# Reshaping a nanobody against a DUF3562 protein

The target is a small DUF3562 domain-containing protein from Intrasporangiaceae. The site combines helical surface with neighbouring loops, including the N-terminus.

Target sequence: MTGVDEATALEQVRQGLSARFPTVAPSTVRAVVDDVYAVLDGPVRDYVPLLVERASRDRLRELAKRSGDRQRLVGSGPSGG

Starting nanobody: QVQLQESGGGLVQAGGSLRLSCAASGTTLSDAILGWYRQAPGKERELVAGISDGGFTSYADSVKSRFTISRDNAKNTVYLQMNSLKPEDTAVYYCAALFPRDRIIEYWGQGTQVTVSS

Computed backbone of the complex, before any changes:
Amino acid sequence: MTGVDEATALEQVRQGLSARFPTVAPSTVRAVVDDVYAVLDGPVRDYVPLLVERASRDRLRELAKRSGDRQRLVGSGPSGG
Amino acid sequence: QVQLQESGGGLVQAGGSLRLSCAASGTTLSDAILGWYRQAPGKERELVAGISDGGFTSYADSVKSRFTISRDNAKNTVYLQMNSLKPEDTAVYYCAALFPRDRIIEYWGQGTQVTVSS
Repeated sequence: MTGVDEATALEQVRQGLSARFPTVAPSTVRAVVDDVYAVLDGPVRDYVPLLVERASRDRLRELAKRSGDRQRLVGSGPSGG
Repeated sequence: QVQLQESGGGLVQAGGSLRLSCAASGTTLSDAILGWYRQAPGKERELVAGISDGGFTSYADSVKSRFTISRDNAKNTVYLQMNSLKPEDTAVYYCAALFPRDRIIEYWGQGTQVTVSS
């Protein structure tokens, strides 16, 4: 439950978000997660991975929406699943 | 107002299992980050498990693979399934709900005692 745990948890956040937003490049996911983490303010270290996951998910949702809108306009193909 | 009520604590033999529940009233938990903390006598309160509103979970190393946090938004409840209990898991367990809005707002339950006998 140390700094190593936080780094591991943040990598799990990145992996989970990449899976949730497959139309967003993993490098973009990493950049969003890192940006959210860098500006996180407050004394609640216990919740850092959860707060980062939530804020990053919100940003990625908007990015995926804009990318999806452009994808639908250019080529309407069936989505997975 | 907002209230969180834990239940499911008690006395259990080492190796046993317990399931804690925390039901909320006065608010909806569906957009909250939820956590289970524990505090043993003479120790600081520690987060043992957390779950985001999107379902991402995080666990303390000391409970990983033995404890599982889950949420049922329809019942406005968060759960902690505790398996393979050890005497060192003896503590008062608290649920917490965190609403990260313009300001972080955090609510706490009153706690439920878990005692694991050897």

The site centres on the target's Tyr47, Pro49, Leu50 and Leu51, flanked by Asp46, Glu53, Arg54 and Arg57. Numbering runs sequentially along each chain and follows no antibody scheme. All structures and outcomes here are model predictions, and none has been checked by experiment.

Every swap is in the binder, and each mutant is compared with the parent sequence, meaning the best design so far.

## I33M and G54P

The binder's Ile33, in CDR1, rests against the target's Tyr47, Leu50 and Leu51, while the backbone of Gly54, in CDR2, hydrogen-bonds to the target's Arg20. With methionine and proline in their places, the mutant scores below the parent sequence. It has no reliable pose, and either swap could be responsible.

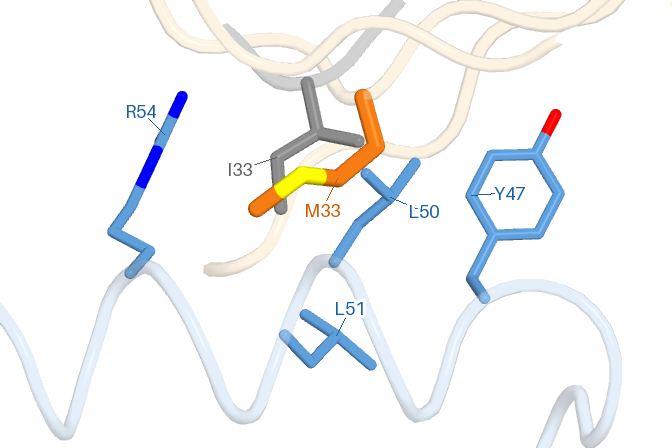
I33M near the target's Tyr47, Leu50, Leu51 and Arg54, with the old side chain gray, the new one orange and target residues blue. Throughout, dashed lines are the polar contacts of just the one model drawn; the text follows the consensus of the predictions, so the two can differ.

## D53S

The binder's Asp53, in CDR2, forms salt bridges with the target's Arg54 and Arg57, though it also lies near the target's like-charged Glu53. Serine scores below it. The docking becomes uncertain, probably because a neutral hydroxyl cannot replace the charge pairing.

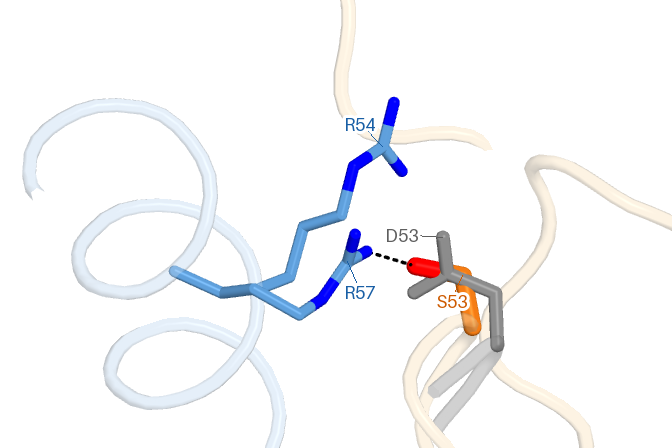
D53S beside the target's Arg54 and Arg57.

## F56L

Phe56 in CDR2 lies across the target's Gln12, Val13, Pro49, Leu50 and Glu53. The leucine mutant comes in below the parent sequence. No dependable pose emerges; leucine may be too small to cover this broad patch.

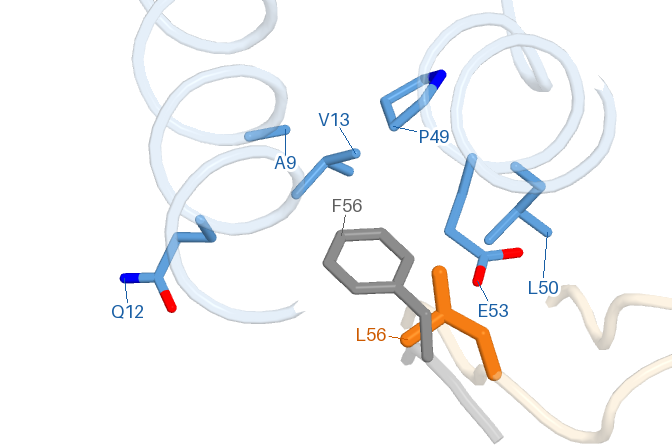
F56L with the target's Ala9, Gln12, Val13, Pro49, Leu50 and Glu53.

## G54M

This swap adds a flexible side chain at the binder's Gly54, whose backbone bonds to the target's Arg20. It scores below the parent sequence, and its placement is unresolved. Perhaps methionine offers the nearby arginines too little in return for its bulk.

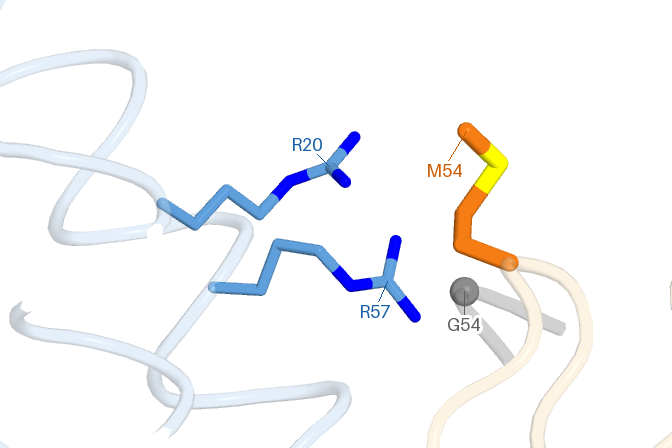
G54M near the target's Arg20 and Arg57.

## I33P

Proline replaces the binder's Ile33 against the target's Tyr47, Leu50 and Leu51. The result scores below the parent sequence, without a trustworthy pose. Proline removes a backbone NH and changes the side chain's shape, and either could disturb the fit.

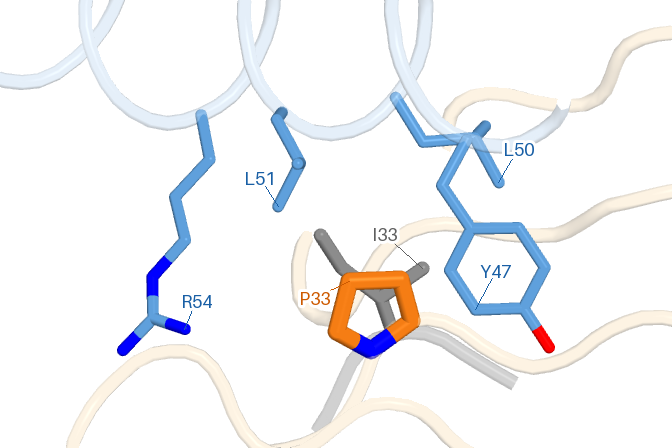
I33P with the target's Tyr47, Leu50, Leu51 and Arg54.

## S52N

Ser52 in CDR2 hydrogen-bonds to the target's Glu53. Asparagine scores above it, and this mutant becomes the parent sequence. Asn52 keeps that bond, leans on the target's Leu50 and hydrogen-bonds to its backbone. The longer, neutral amide seems to bridge these neighbours well enough to offset losing the bond from the binder's Gly54 to the target's Arg20.

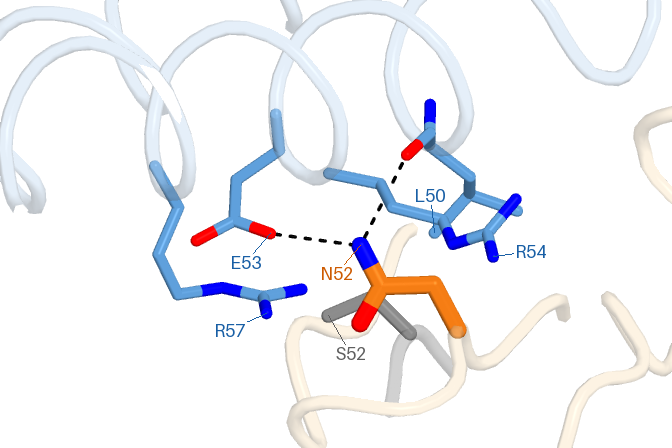
S52N among the target's Leu50, Glu53, Arg54 and Arg57.

## I33A and G50R

Alanine trims the binder's Ile33, which meets the target's Tyr47, Leu50 and Leu51. Arginine replaces Gly50, a CDR2 residue that only grazes the target's Leu50. Together they score far below the parent sequence. With no credible pose, lost packing and added crowding cannot be told apart.

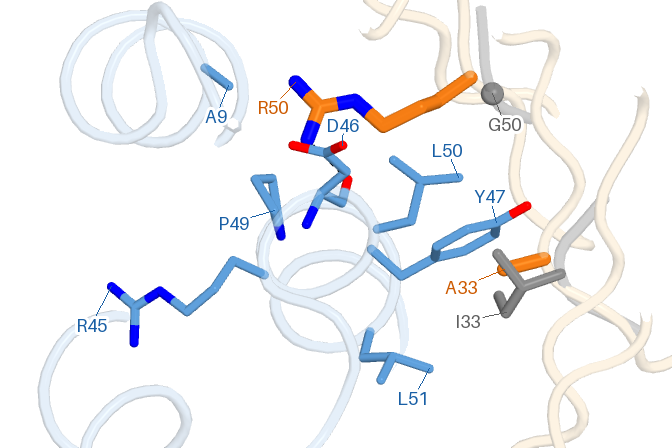
I33A and G50R near the target's Asp46, Tyr47, Leu50 and Leu51.

## I33V and N52D

Valine shortens the binder's Ile33 over the same hydrophobic patch, and aspartate puts a charge on Asn52, the partner of the target's Leu50 and Glu53. This mutant falls far below the parent sequence and cannot be placed reliably. Aspartate lacks the amide's hydrogen-bond donor and could repel Glu53, though valine may contribute too.

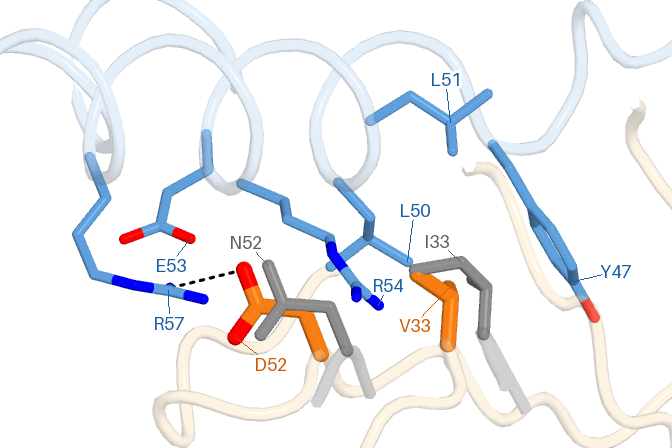
N52D and I33V with the target's Tyr47, Leu50, Leu51 and Glu53.

## I33Y

Here an aromatic ring replaces the binder's Ile33 against the target's Tyr47, Leu50 and Leu51. It scores below the parent sequence. Tyr33 touches the same residues, while the binder's Leu47 gains the target's Val4 and the binder's Pro100 loses the target's Arg54. The ring may shift the docking, but the contacts do not clearly explain the drop.

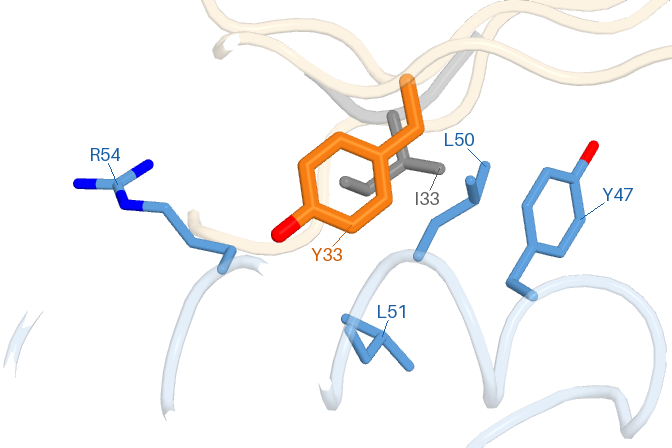
I33Y against the target's Tyr47, Leu50, Leu51 and Arg54.

## N52V and D53N

The binder's Asn52 bonds to the target's Leu50 and Glu53, and its Asp53 pairs with the target's Arg54 and Arg57. Changed to valine and asparagine, they score far below the parent sequence. The pose is uncertain, plausibly because side-chain hydrogen bonds and a charge vanish together.

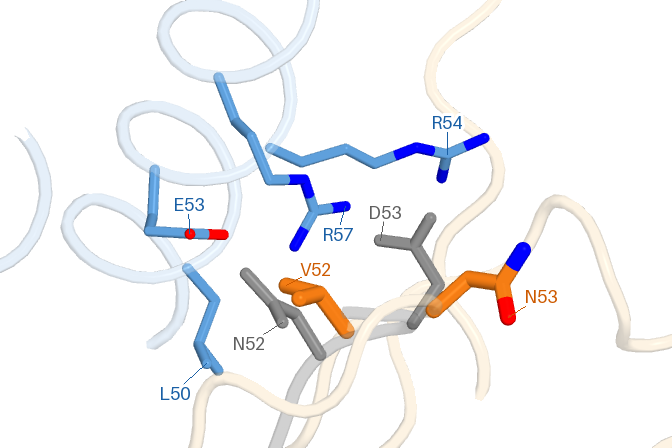
N52V and D53N facing the target's Leu50, Glu53, Arg54 and Arg57.

## F56M

In the current parent sequence, the binder's Phe56 covers the target's Val13, Leu50 and Glu53. Methionine scores below it. Met56 keeps those contacts and adds the target's Pro49, and the binder's Ile104 reaches the target's Val44. Extra contacts do not explain a decline, but given the leucine result, a flat, rigid ring may suit this surface best.

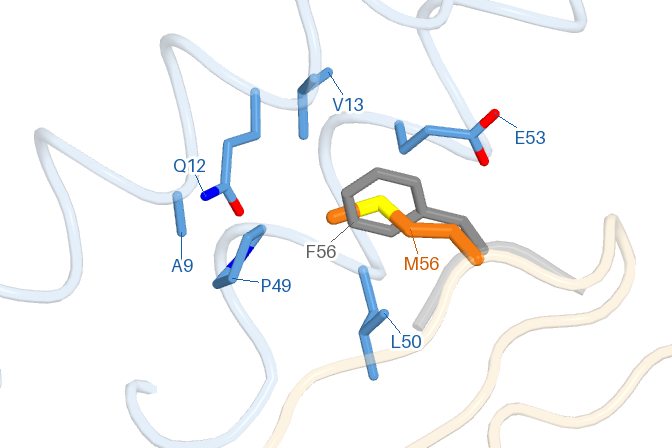
F56M with the target's Ala9, Gln12, Val13, Pro49, Leu50 and Glu53.

## G50R

Arginine now appears alone at the binder's Gly50, which just brushes the target's Leu50. The mutant scores far below the parent sequence and has no settled pose. There is probably no room for a long, charged side chain. This swap could account for the earlier I33A and G50R result, leaving alanine's effect unknown.

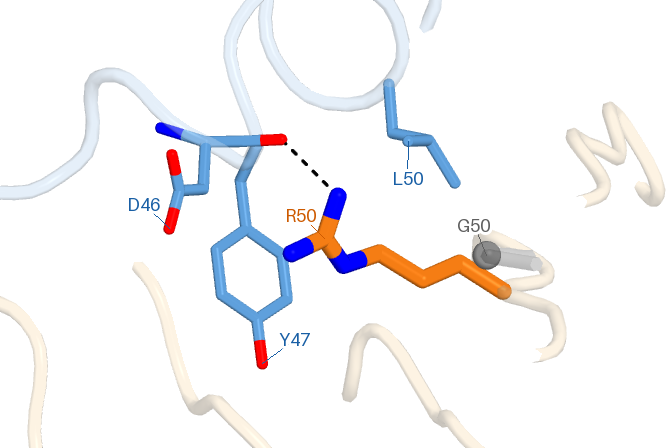
G50R near the target's Asp46, Tyr47 and Leu50.

## D53I

Isoleucine replaces the binder's Asp53, the salt-bridge partner of the target's Arg54 and Arg57. It lands far below the parent sequence, with no convincing docking. As with serine, the missing negative charge is the likely cause.

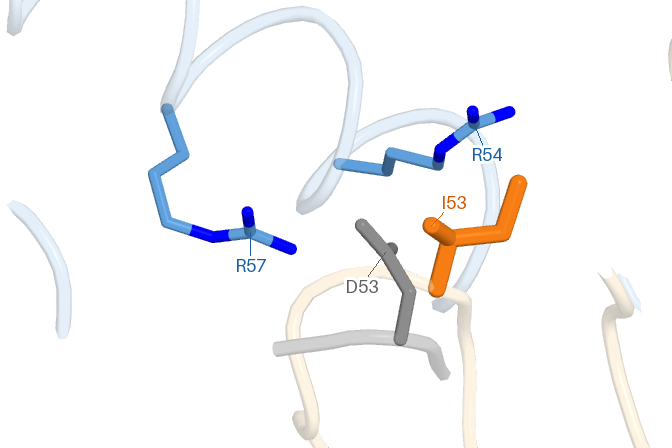
D53I, laid onto the earlier design's pose, beside the target's Arg54 and Arg57.

## D31E and D53F

Asp31 in CDR1 now forms a salt bridge with the target's Arg54, and the binder's Asp53 pairs with both Arg54 and Arg57. Glutamate at 31 with phenylalanine at 53 scores far below the parent sequence. No firm pose results. That fits the other losses of Asp53, although the glutamate's share is unknown.

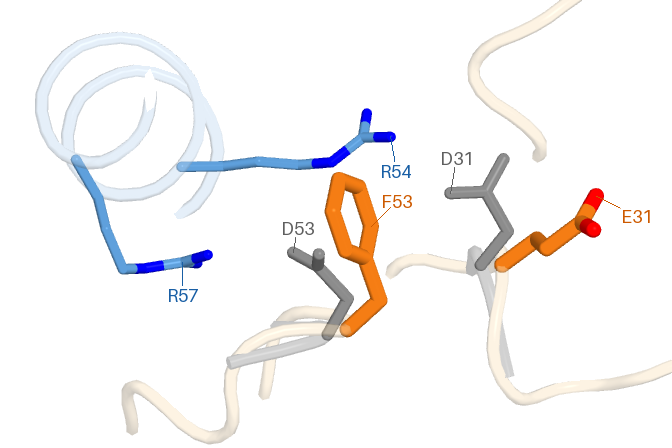
D53F and D31E, laid onto the earlier design's pose, near the target's Arg54 and Arg57.

## D31F and G50K

Phenylalanine removes the charge that the binder's Asp31 offers the target's Arg54, and lysine replaces the binder's Gly50 at the edge of the target's Leu50. The pair scores far below the parent sequence, and the docking is unresolved. Lysine may crowd the interface as arginine seems to, and the lost salt bridge could add to the cost.

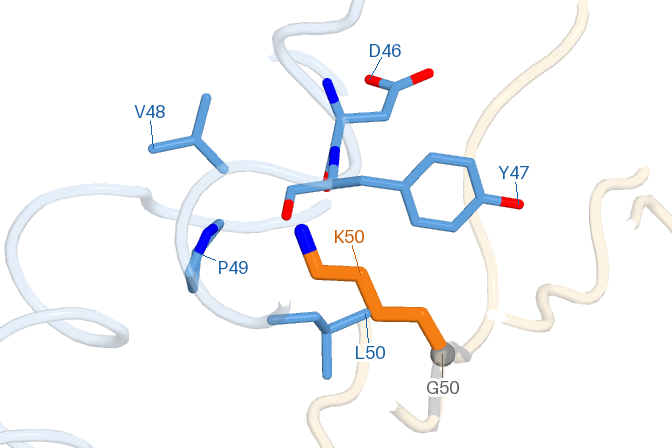
G50K, laid onto the earlier design's pose, near the target's Asp46, Tyr47, Val48, Pro49 and Leu50.

## G54Y and E106Q

The binder's Gly54 now only skims the target's Arg20 and Arg57, and Glu106 in CDR3 has no consistent contact. With tyrosine and glutamine there, the mutant scores above the parent sequence, and both swaps are carried forward.

Tyr54 lies along the target's Arg54, Arg57, Asp58 and Arg61, hydrogen-bonding to the last two. Gln106 meets the target's Val44 and hydrogen-bonds to its Tyr47. The binder's Ile33 also gains the target's Arg54, while its Pro100 loses that contact and its Asp53 loses the bridge to Arg57. A ring with a polar tip may suit this charged helix better than methionine does, but neither swap can be credited alone.

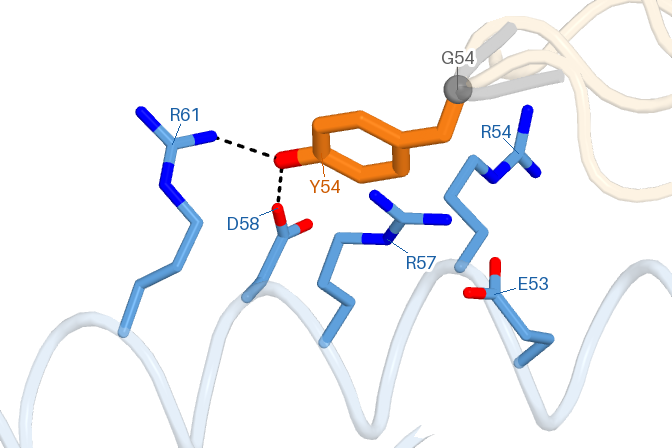
G54Y along the target's Glu53, Arg54, Arg57, Asp58 and Arg61.

## S58I

Ser58 in CDR2 touches the target's Leu50. Isoleucine scores above it and joins the parent sequence. Ile58 nestles among the target's Val4, Pro49 and Leu50, probably burying more nonpolar surface than serine can. The binder's Ala60 now meets the target's Gly3, and its Asp61 makes a backbone-to-backbone hydrogen bond with that glycine. The binder's Phe56 trades the target's Leu50 for Gln12.

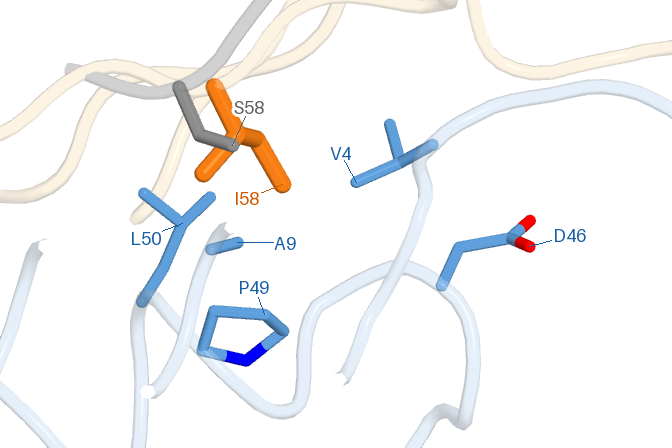
S58I with the target's Val4, Ala9, Asp46, Pro49 and Leu50.

## Y54W

The binder's Tyr54 lies against the target's Arg54, Arg57 and Asp58 and hydrogen-bonds to Asp58 and Arg61. Tryptophan scores below it. Trp54 instead touches the target's Arg20, Phe21, Arg57 and Arg61, without those hydrogen bonds. The binder's Asp53 switches its salt bridge from the target's Arg54 to Arg57, and its Phe56 regains the target's Leu50. A larger ring apparently does not make up for the hydroxyl.

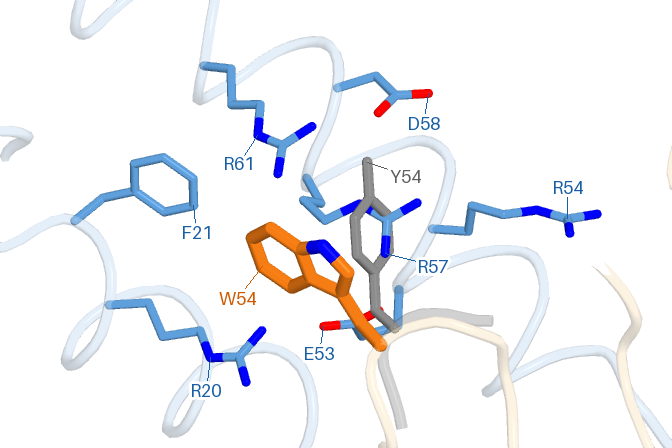
Y54W among the target's Arg20, Phe21, Arg54, Arg57, Asp58 and Arg61.

## R103G

Arg103 in CDR3 forms a salt bridge with the target's Asp41 and hydrogen-bonds to its backbone. The glycine mutant scores below the parent sequence. Gly103 makes no lasting contact, although the binder's Pro100 regains the target's Arg54. Losing the charged anchor, and perhaps loosening the loop, likely outweighs that gain.

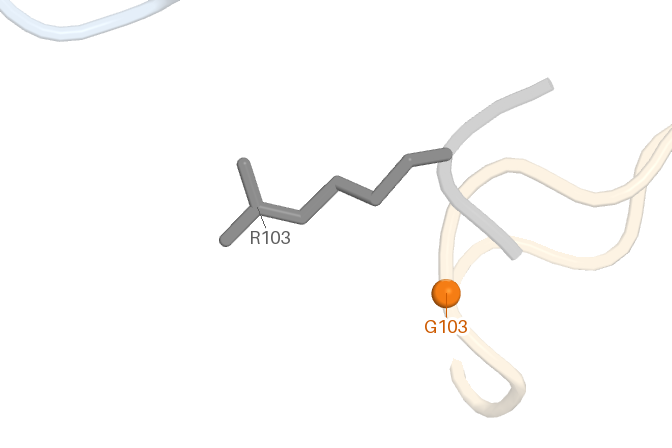
R103G, with the old binder laid onto the new pose and no target residue close enough to draw.

## What the target wants from a binder

The best design carries S52N, G54Y, S58I and E106Q. It scores far above the start, and its interface is predicted with confidence.

Final nanobody: QVQLQESGGGLVQAGGSLRLSCAASGTTLSDAILGWYRQAPGKERELVAGINDYGFTIYADSVKSRFTISRDNAKNTVYLQMNSLKPEDTAVYYCAALFPRDRIIQYWGQGTQVTVSS

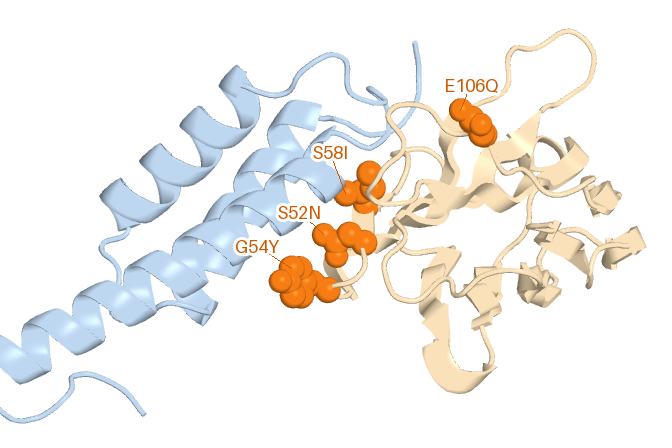
The final complex, with the target pale blue, the binder pale orange and side chains that differ from the start as orange spheres.

The predictions favor nonpolar cover over the target's hydrophobic centre: the binder's Ile33 on Tyr47, Leu50 and Leu51, its Ile58 on Val4, Pro49 and Leu50, and its Phe56 on Gln12, Val13 and Glu53. The binder's Tyr37, Leu47, Leu98 and Ile105 also gather around the target's Tyr47, though none of them is varied here.

Around that centre, they favor matched polar groups. The binder needs a neutral amide at 52 for the target's Leu50 backbone and Glu53, aspartate at 53 for Arg54, tyrosine at 54 for Asp58 and Arg61, and arginine at 103 for Asp41. Gln106 is less certain, since it is never tested alone and is not among the final design's contacts.

They argue against long, basic side chains at the binder's Gly50, removing the charge at 53, proline or tyrosine at 33, and leucine or methionine at 56. At 54, size alone is not enough, and tyrosine is preferred to tryptophan.